The target was UPF0291 protein BN818_00916, a small protein from Bacillota. The site was a mostly helical surface, with hydrophobic and aromatic side chains bordered by lysines, an arginine and polar residues. The binder was an antibody Fv.

Target sequence: MEKEKINRINELAKKKKSQGLTEAEQAEQNRLRQEYISEFKASLTGQLDNMVIEKPDGTKINVKNLKKKNN

Starting Fv: VH: EVQLVESGGGLVQPGRSLRLSCAASGFTFSYDLMHWVRQAPGKGLEWVSGIFSDGSLKGYADSVKGRFTISRDNAKNSLYLQMNSLRAEDTALYYCAKITLGDYPNLGGMDVWGQGTMVTVSS VL: DIQMTQSPSSVSASVGDRVTITCRATQGIGYYFAWYQQKPGKAPKLLIYAAYLLQSGVPSRFSGSGSGTDFTLTISSLQPEDFATYYCQQAARFPFTFGGGTKVEIK

Nothing here was measured; every structure and outcome is a prediction. Heavy- and light-chain residues carry the prefixes H: and L:, target residues carry none, and numbering is sequential along each chain.

The first design was H:Y104F/L:G28P/L:Y52F. H:Tyr104, in CDR-H3, rested on Ala13, L:Gly28 had no lasting contact, and L:Tyr52, in CDR-L2, lay against Lys3 and hydrogen-bonded to Asn7. As modelled, the mutations appeared to leave binding unaffected, and they were not kept. H:Phe104 covered Asn10 and Ala13, the proline stayed clear, and L:Phe52 met Lys3, Ile6 and Asn7. Ring packing may have made up for the lost hydrogen bond.

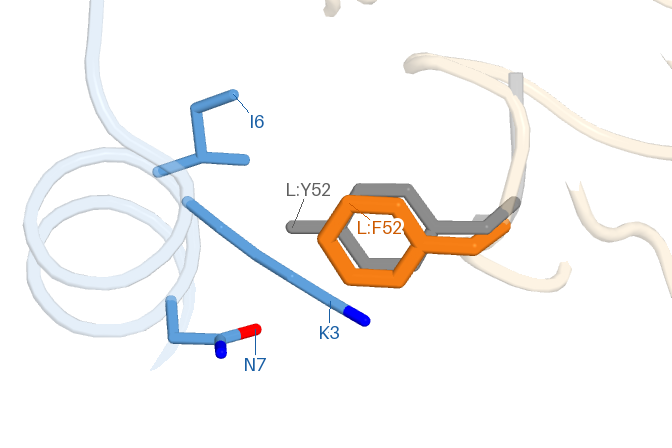
L:Y52F beside Lys3, Ile6 and Asn7, with the old side chain gray, the new one orange and target residues blue. Only one of the repeated predictions is pictured each time, with dashes for its possible hydrogen bonds; the text counts only contacts that most of the models share.

In H:F52L/H:P105R/L:Y52F, the same light-chain mutation joined changes to H:Phe52, which sat in CDR-H2 against Ile37, Lys41 and Leu44, and H:Pro105, which touched Ile9 and Tyr36. The prediction placed it below the starting design. No reliable pose emerged. Since L:Y52F had been tolerated before, suspicion fell on losing the heavy-chain ring or putting a long, charged arginine against a hydrophobic patch.

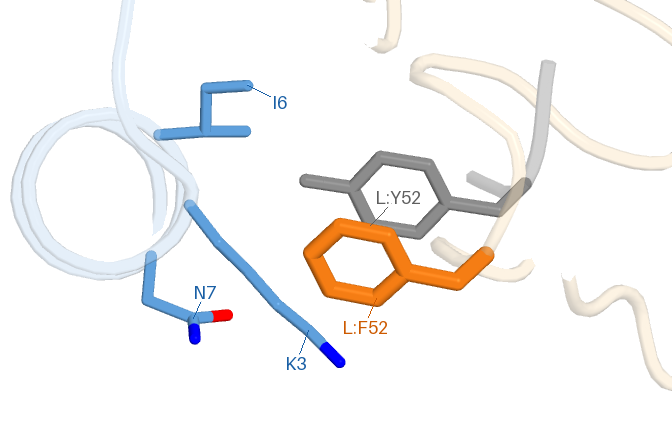
L:Y52F with Lys3, Ile6 and Asn7.

H:Y104S/H:P105V/L:Y52F revisited the residues over Ala13, Ile9/Tyr36 and Lys3/Asn7, respectively. Once these mutations were in, the Fv was predicted to bind neither more tightly nor more weakly, so the starting design stayed. The serine only grazed the target, while the valine packed against Ile6, Ile9 and Tyr36 and hydrogen-bonded through its backbone to Asn10. L:Phe52 stayed on Lys3 and Asn7. A compact hydrophobic residue seemed able to replace the proline.

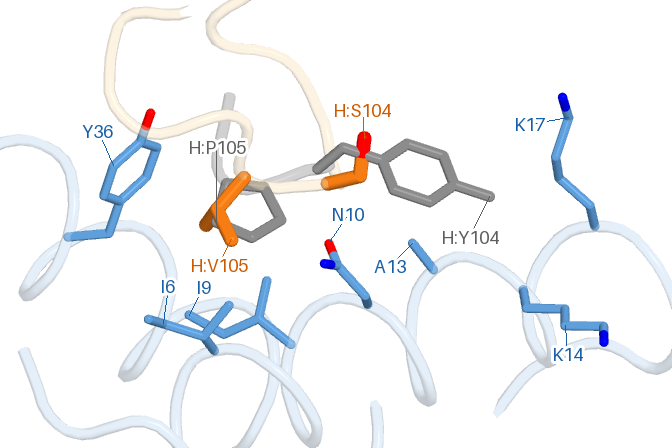
H:P105V and H:Y104S near Ile6, Ile9, Asn10, Ala13 and Tyr36.

L:G28W/L:Y52N/L:R93Y changed the non-contacting glycine in CDR-L1, the tyrosine on Lys3 and Asn7, and a CDR-L3 arginine that brushed Ser43, Leu44 and Gly46. Compared with the starting design, it gave looser predicted binding. The pose was uncertain. Removing the ring at L:52 was a plausible cause, though either new aromatic could have contributed.

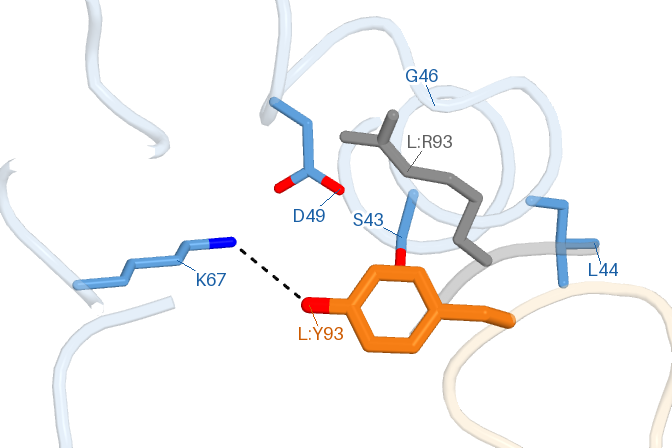
L:R93Y near Ser43, Leu44, Gly46 and Asp49.

H:L57Y/H:Y104F/L:Y52E altered a CDR-H2 leucine lying on Leu44 and Thr45, along with the tyrosines at Ala13 and at Lys3/Asn7. It was predicted to be a poorer binder than the starting design, and the model could not place it with confidence. Glutamate might seem a natural partner for Lys3, but it probably could not replace a ring's flat packing surface.

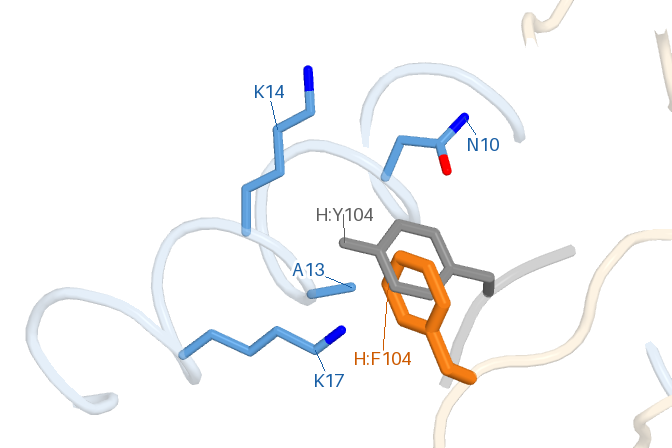
H:Y104F laid onto the earlier design's pose, with Asn10, Ala13, Lys14 and Lys17.

H:L57Y/H:D103N/L:Y32E changed that leucine again, together with H:Asp103, salt-bridged to Lys16, and L:Tyr32, which leaned on Phe40. Predicted affinity stayed about where it was, and the mutations were dropped. H:Tyr57 touched Thr45, H:Asn103 merely skimmed Arg33, and L:Glu32 still met Phe40. H:Ser56 lost its hydrogen bond to Lys41, while H:Phe52 gained Thr45. The salt bridge looked dispensable here, and the tolerance of H:L57Y pointed to L:Y52E as the previous design's likely problem.

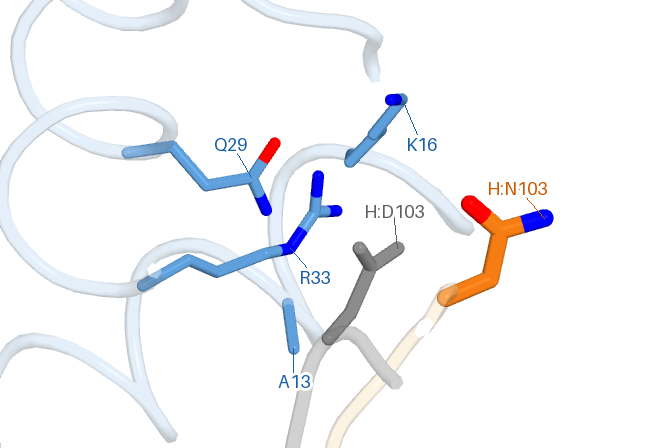
H:D103N with Ala13, Lys16, Gln29 and Arg33.

H:F52Y/H:G102P/L:Y31G involved the phenylalanine on Ile37, Lys41 and Leu44, a glycine whose backbone bonded to Arg33, and a CDR-L1 tyrosine covering Lys3 and Ile6. In the model, it appeared to impair binding, and no dependable pose was found. An added hydroxyl, a constrained loop backbone and a deleted ring could each have been responsible.

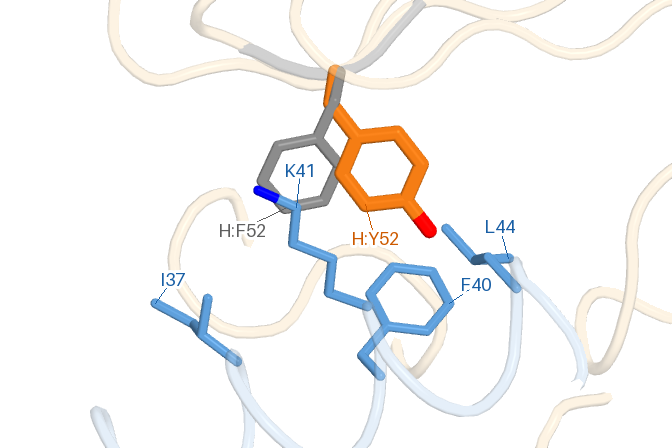
H:F52Y laid onto the earlier design's pose, with Ile37, Phe40, Lys41 and Leu44.

In H:S53N/H:K58T/H:N106T, neither H:Ser53 nor H:Lys58 of CDR-H2 had a persistent contact, and H:Asn106 only grazed Tyr36. The prediction put it far above the starting design, making it the best design so far, and all three mutations were carried forward. None of the new side chains held onto the target. H:Tyr104 reached Lys17, and H:Leu107 lost its backbone bond to Tyr36. These contacts did not explain the gain; loop shape, or less positive charge near a lysine-rich target, may have mattered.

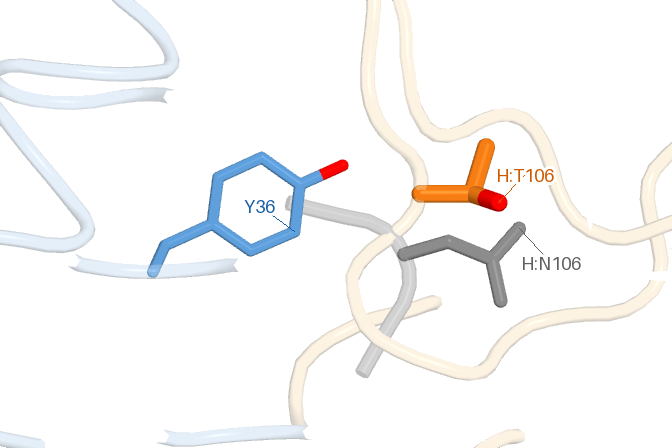
H:N106T beside Tyr36.

On this new background came H:D103Y/L:A50L/L:Y52E. H:Asp103 paired with Lys16 and made a backbone bond to Gln29, L:Ala50 lightly touched Ile6, and L:Tyr52 covered Lys3, Ile6 and Asn7. With these mutations, the Fv became a much weaker binder in the prediction. H:Tyr103 lay on Lys16 and Gln29 without the polar bonds, and L:Leu50 gained nothing. L:Glu52 disengaged, and L:Tyr49 lost its hydrogen bond to Asn10, suggesting that the light chain's hold on this helix had loosened.

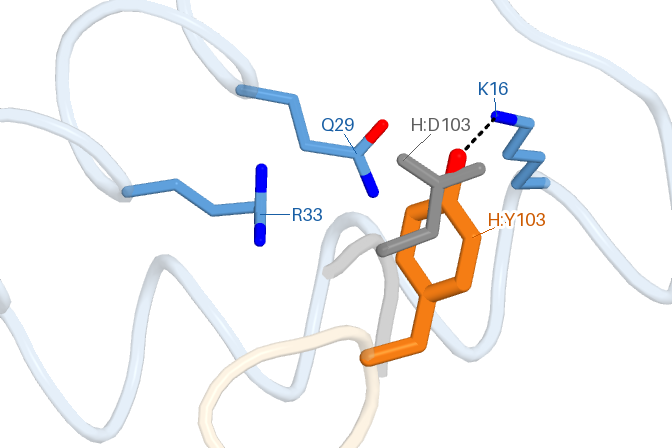
H:D103Y with Lys16, Gln29 and Arg33.

H:P105A/L:Y49E/L:A50P changed the proline on Ile9 and Tyr36, the framework tyrosine bonded to Asn10, and the alanine near Ile6. Relative to the best design so far, it produced far looser predicted binding, with no trustworthy pose. Alanine may have offered too little packing compared with proline or valine, or the light-chain mutations may have disturbed the start of CDR-L2.

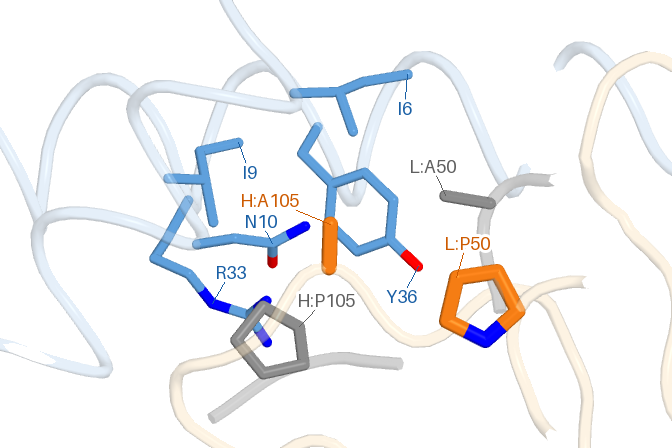
H:P105A and L:A50P with Ile6, Ile9, Asn10, Arg33 and Tyr36.

H:L101Y/L:R93L/L:F94D replaced a CDR-H3 leucine on Tyr36 and Phe40, the arginine now salt-bridged to Asp49, and a CDR-L3 phenylalanine on Leu44. It was expected to bind far more poorly than the best design so far. The pose shifted: H:Tyr101 left Phe40, lay along Arg33, Tyr36 and Ile37, and bonded to Gln34. L:Leu93 met Ser43, and L:Asp94 stayed against Leu44 but moved its backbone bond from there to Ser43. Extra bulk at H:101 and a charge beside Leu44 were both plausible penalties.

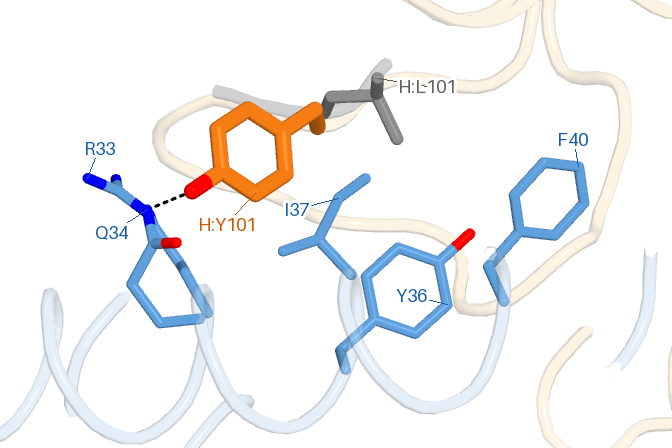
H:L101Y with Arg33, Gln34, Tyr36, Ile37 and Phe40.

H:F52Y/H:Y104I/L:Y52L altered the rings on Lys41/Leu44, Ala13/Lys17 and Lys3/Ile6/Asn7, respectively. Predicted affinity fell sharply, and the pose was unresolved. The result fitted a preference for phenylalanine at H:52 and an aromatic at L:52, without separating the two from the change at H:104.

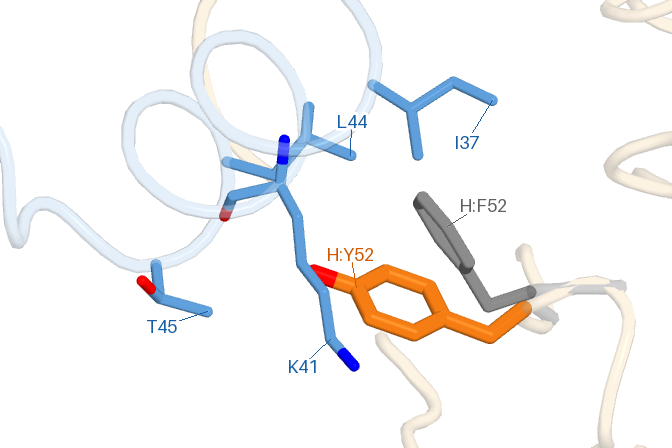
H:F52Y laid onto the earlier design's pose, with Ile37, Lys41, Leu44 and Thr45.

H:L57A/H:L107I/L:R93L changed the leucine on Lys41, Leu44 and Thr45, the CDR-H3 leucine on Ile6 and Tyr36, and the arginine paired with Asp49. As modelled, it appeared to enhance binding, and it became the best design so far, with all three mutations retained. H:Ile107 kept the same partners, while H:Ala57 and L:Leu93 made only glancing contact. H:Phe52 gained Thr45, H:Ile99 reached Phe40, and H:Asn53 took over the Lys41 hydrogen bond from H:Ser56. Trimming H:57 may have let its neighbours settle closer, although no mutation was tested alone.

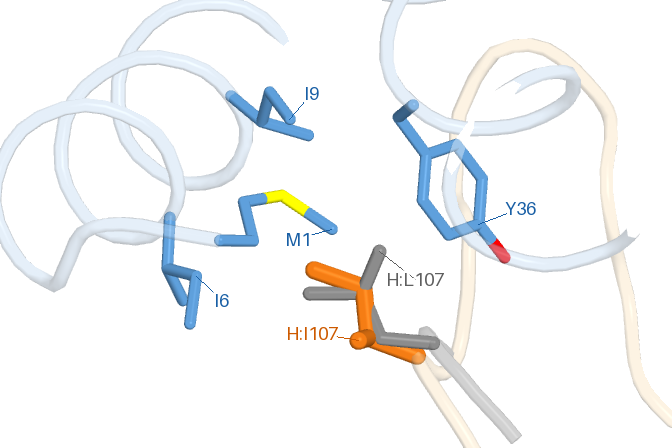
H:L107I with Met1, Ile6, Ile9 and Tyr36.

Next, H:Y104S/L:Y52F/L:F94A changed the tyrosine now spanning Ala13, Lys16 and Lys17, the tyrosine bonded to Asn7, and the phenylalanine on Leu44. The prediction placed it below the best design so far. The pose moved, with H:Phe52 losing Leu44 and Thr45, and H:Asn53 losing Lys41. H:Ser104 scarcely reached Ala13, L:Phe52 kept its packing, and L:Ala94 still touched Leu44 but bonded to the Ser43 backbone. L:F94D had accompanied the same backbone switch, suggesting that this ring helped fix the binding position.

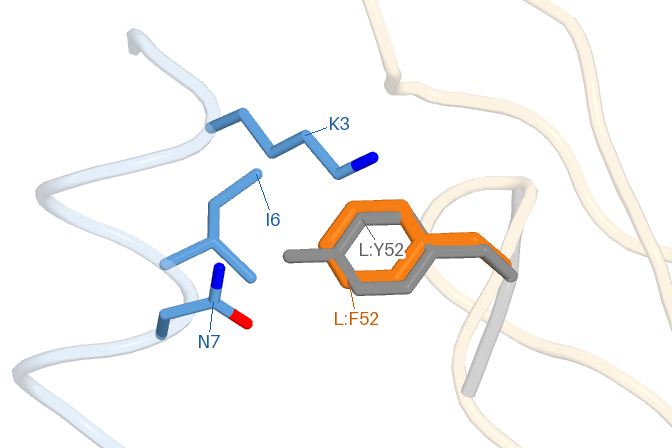
L:Y52F with Lys3, Ile6 and Asn7, the old binder laid onto the new pose.

H:T100W/L:Y31V/L:F96Y changed a CDR-H3 threonine just touching Tyr36, the tyrosine over Lys3 and Ile6, and another CDR-L3 phenylalanine on Leu44. Once mutated, the Fv was predicted to be a far weaker binder. No convincing pose remained. Tryptophan may have crowded the loop, valine may have covered too little of Ile6, or the new hydroxyl may have sat badly beside Leu44.

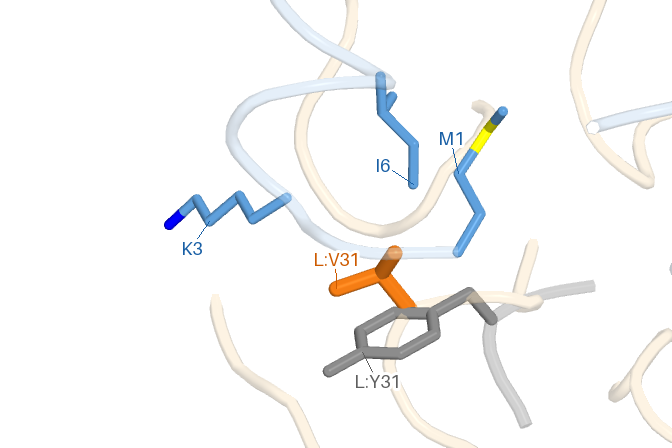
L:Y31V with Met1, Lys3 and Ile6.

H:Y104K/H:I107L/L:L93R combined a change to the tyrosine on Ala13, Lys16 and Lys17 with reversions at the isoleucine on Ile6 and Tyr36 and the leucine skirting Ser43, Leu44 and Gly46. Against the best design so far, it gave much looser predicted binding. H:Lys104 retained only Ala13, H:Leu107 packed as before, and L:Arg93 did not recover Asp49. H:Ile99 lost Phe40, and L:Ala92 lost its backbone bond to Leu44. Repulsion from the target lysines seemed likely, though the reversions may have added to the loss.

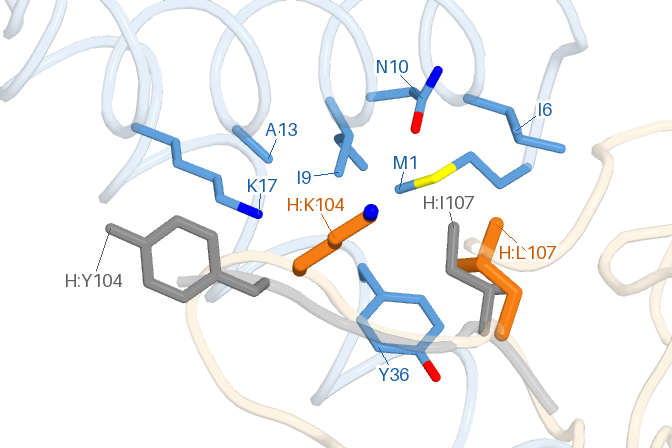
H:I107L and H:Y104K with Ile6, Ile9, Ala13, Lys17 and Tyr36.

H:Y104F/H:I107V/L:Y32K changed the same tyrosine and isoleucine, plus L:Tyr32, which lay on Met1 and Phe40. It was predicted to be a poorer binder than the best design so far. H:Phe104 lost Lys16, and H:Val107 lost Ile6 while gaining a backbone bond to Tyr36. L:Lys32 met Phe40 and Ser43 and formed a salt bridge with Glu39, which apparently did not repay the reduced packing, particularly around Ile6.

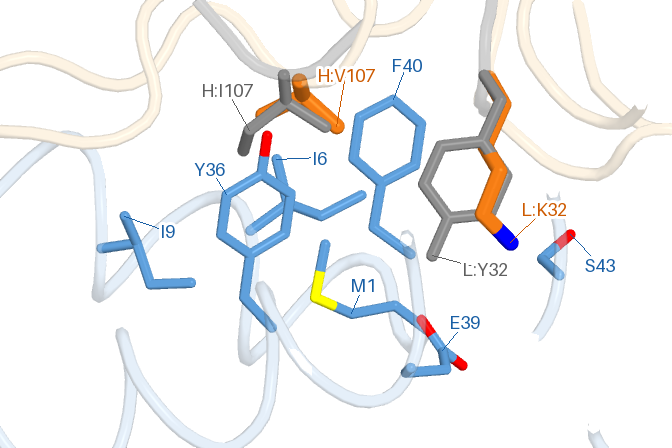
L:Y32K and H:I107V with Met1, Ile6, Tyr36, Glu39, Phe40 and Ser43.

The best design overall carried H:S53N/H:L57A/H:K58T/H:N106T/H:L107I/L:R93L. It was predicted to bind far better than the starting Fv, with moderate confidence in the modelled interface.

Final Fv: VH: EVQLVESGGGLVQPGRSLRLSCAASGFTFSYDLMHWVRQAPGKGLEWVSGIFNDGSATGYADSVKGRFTISRDNAKNSLYLQMNSLRAEDTALYYCAKITLGDYPTIGGMDVWGQGTMVTVSS VL: DIQMTQSPSSVSASVGDRVTITCRATQGIGYYFAWYQQKPGKAPKLLIYAAYLLQSGVPSRFSGSGSGTDFTLTISSLQPEDFATYYCQQAALFPFTFGGGTKVEIK

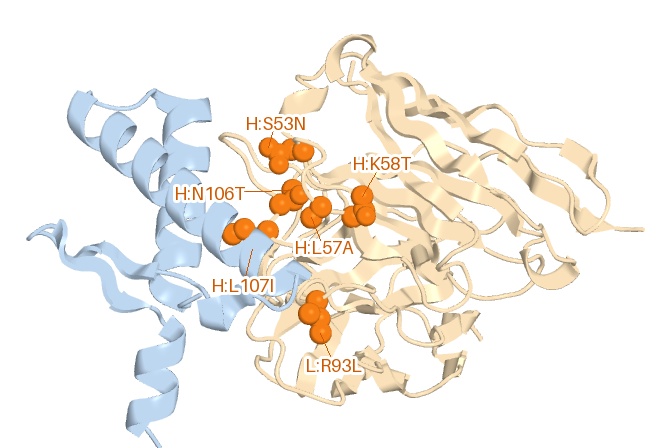
The whole final complex, with the target pale blue, the binder pale orange and side chains that differ from the start as orange spheres.

For this target, the predictions favored hydrophobic cover over Ile6, Ile9, Tyr36, Phe40 and Leu44, with the caveat that mutations always came in groups. Around Lys3 and Ile6 they favored tyrosine at L:31 and an aromatic at L:52, with L:Tyr49 bonding to Asn10. CDR-H3 did best with leucine at H:101, proline or perhaps valine at H:105, and isoleucine at H:107, while tyrosine at H:104 spanned Ala13 and the nearby lysines. Leu44 was best enclosed by phenylalanines at H:52, L:94 and L:96, with a small residue at H:57 and asparagine at H:53 bonding to Lys41.

Salt bridges seemed secondary: H:Asp103 suited Lys16 but could be replaced in one background, and the Asp49 pairing was given up in an improved design. The predictions argued against stripping the rings over Ile6 or Leu44, putting charges on the hydrophobic patches, adding bulk at H:100 or H:101, and placing a positive side chain beside Lys16 and Lys17. Positions at the edge of the interface also deserved attention, since the largest predicted gain came from residues that hardly met the target.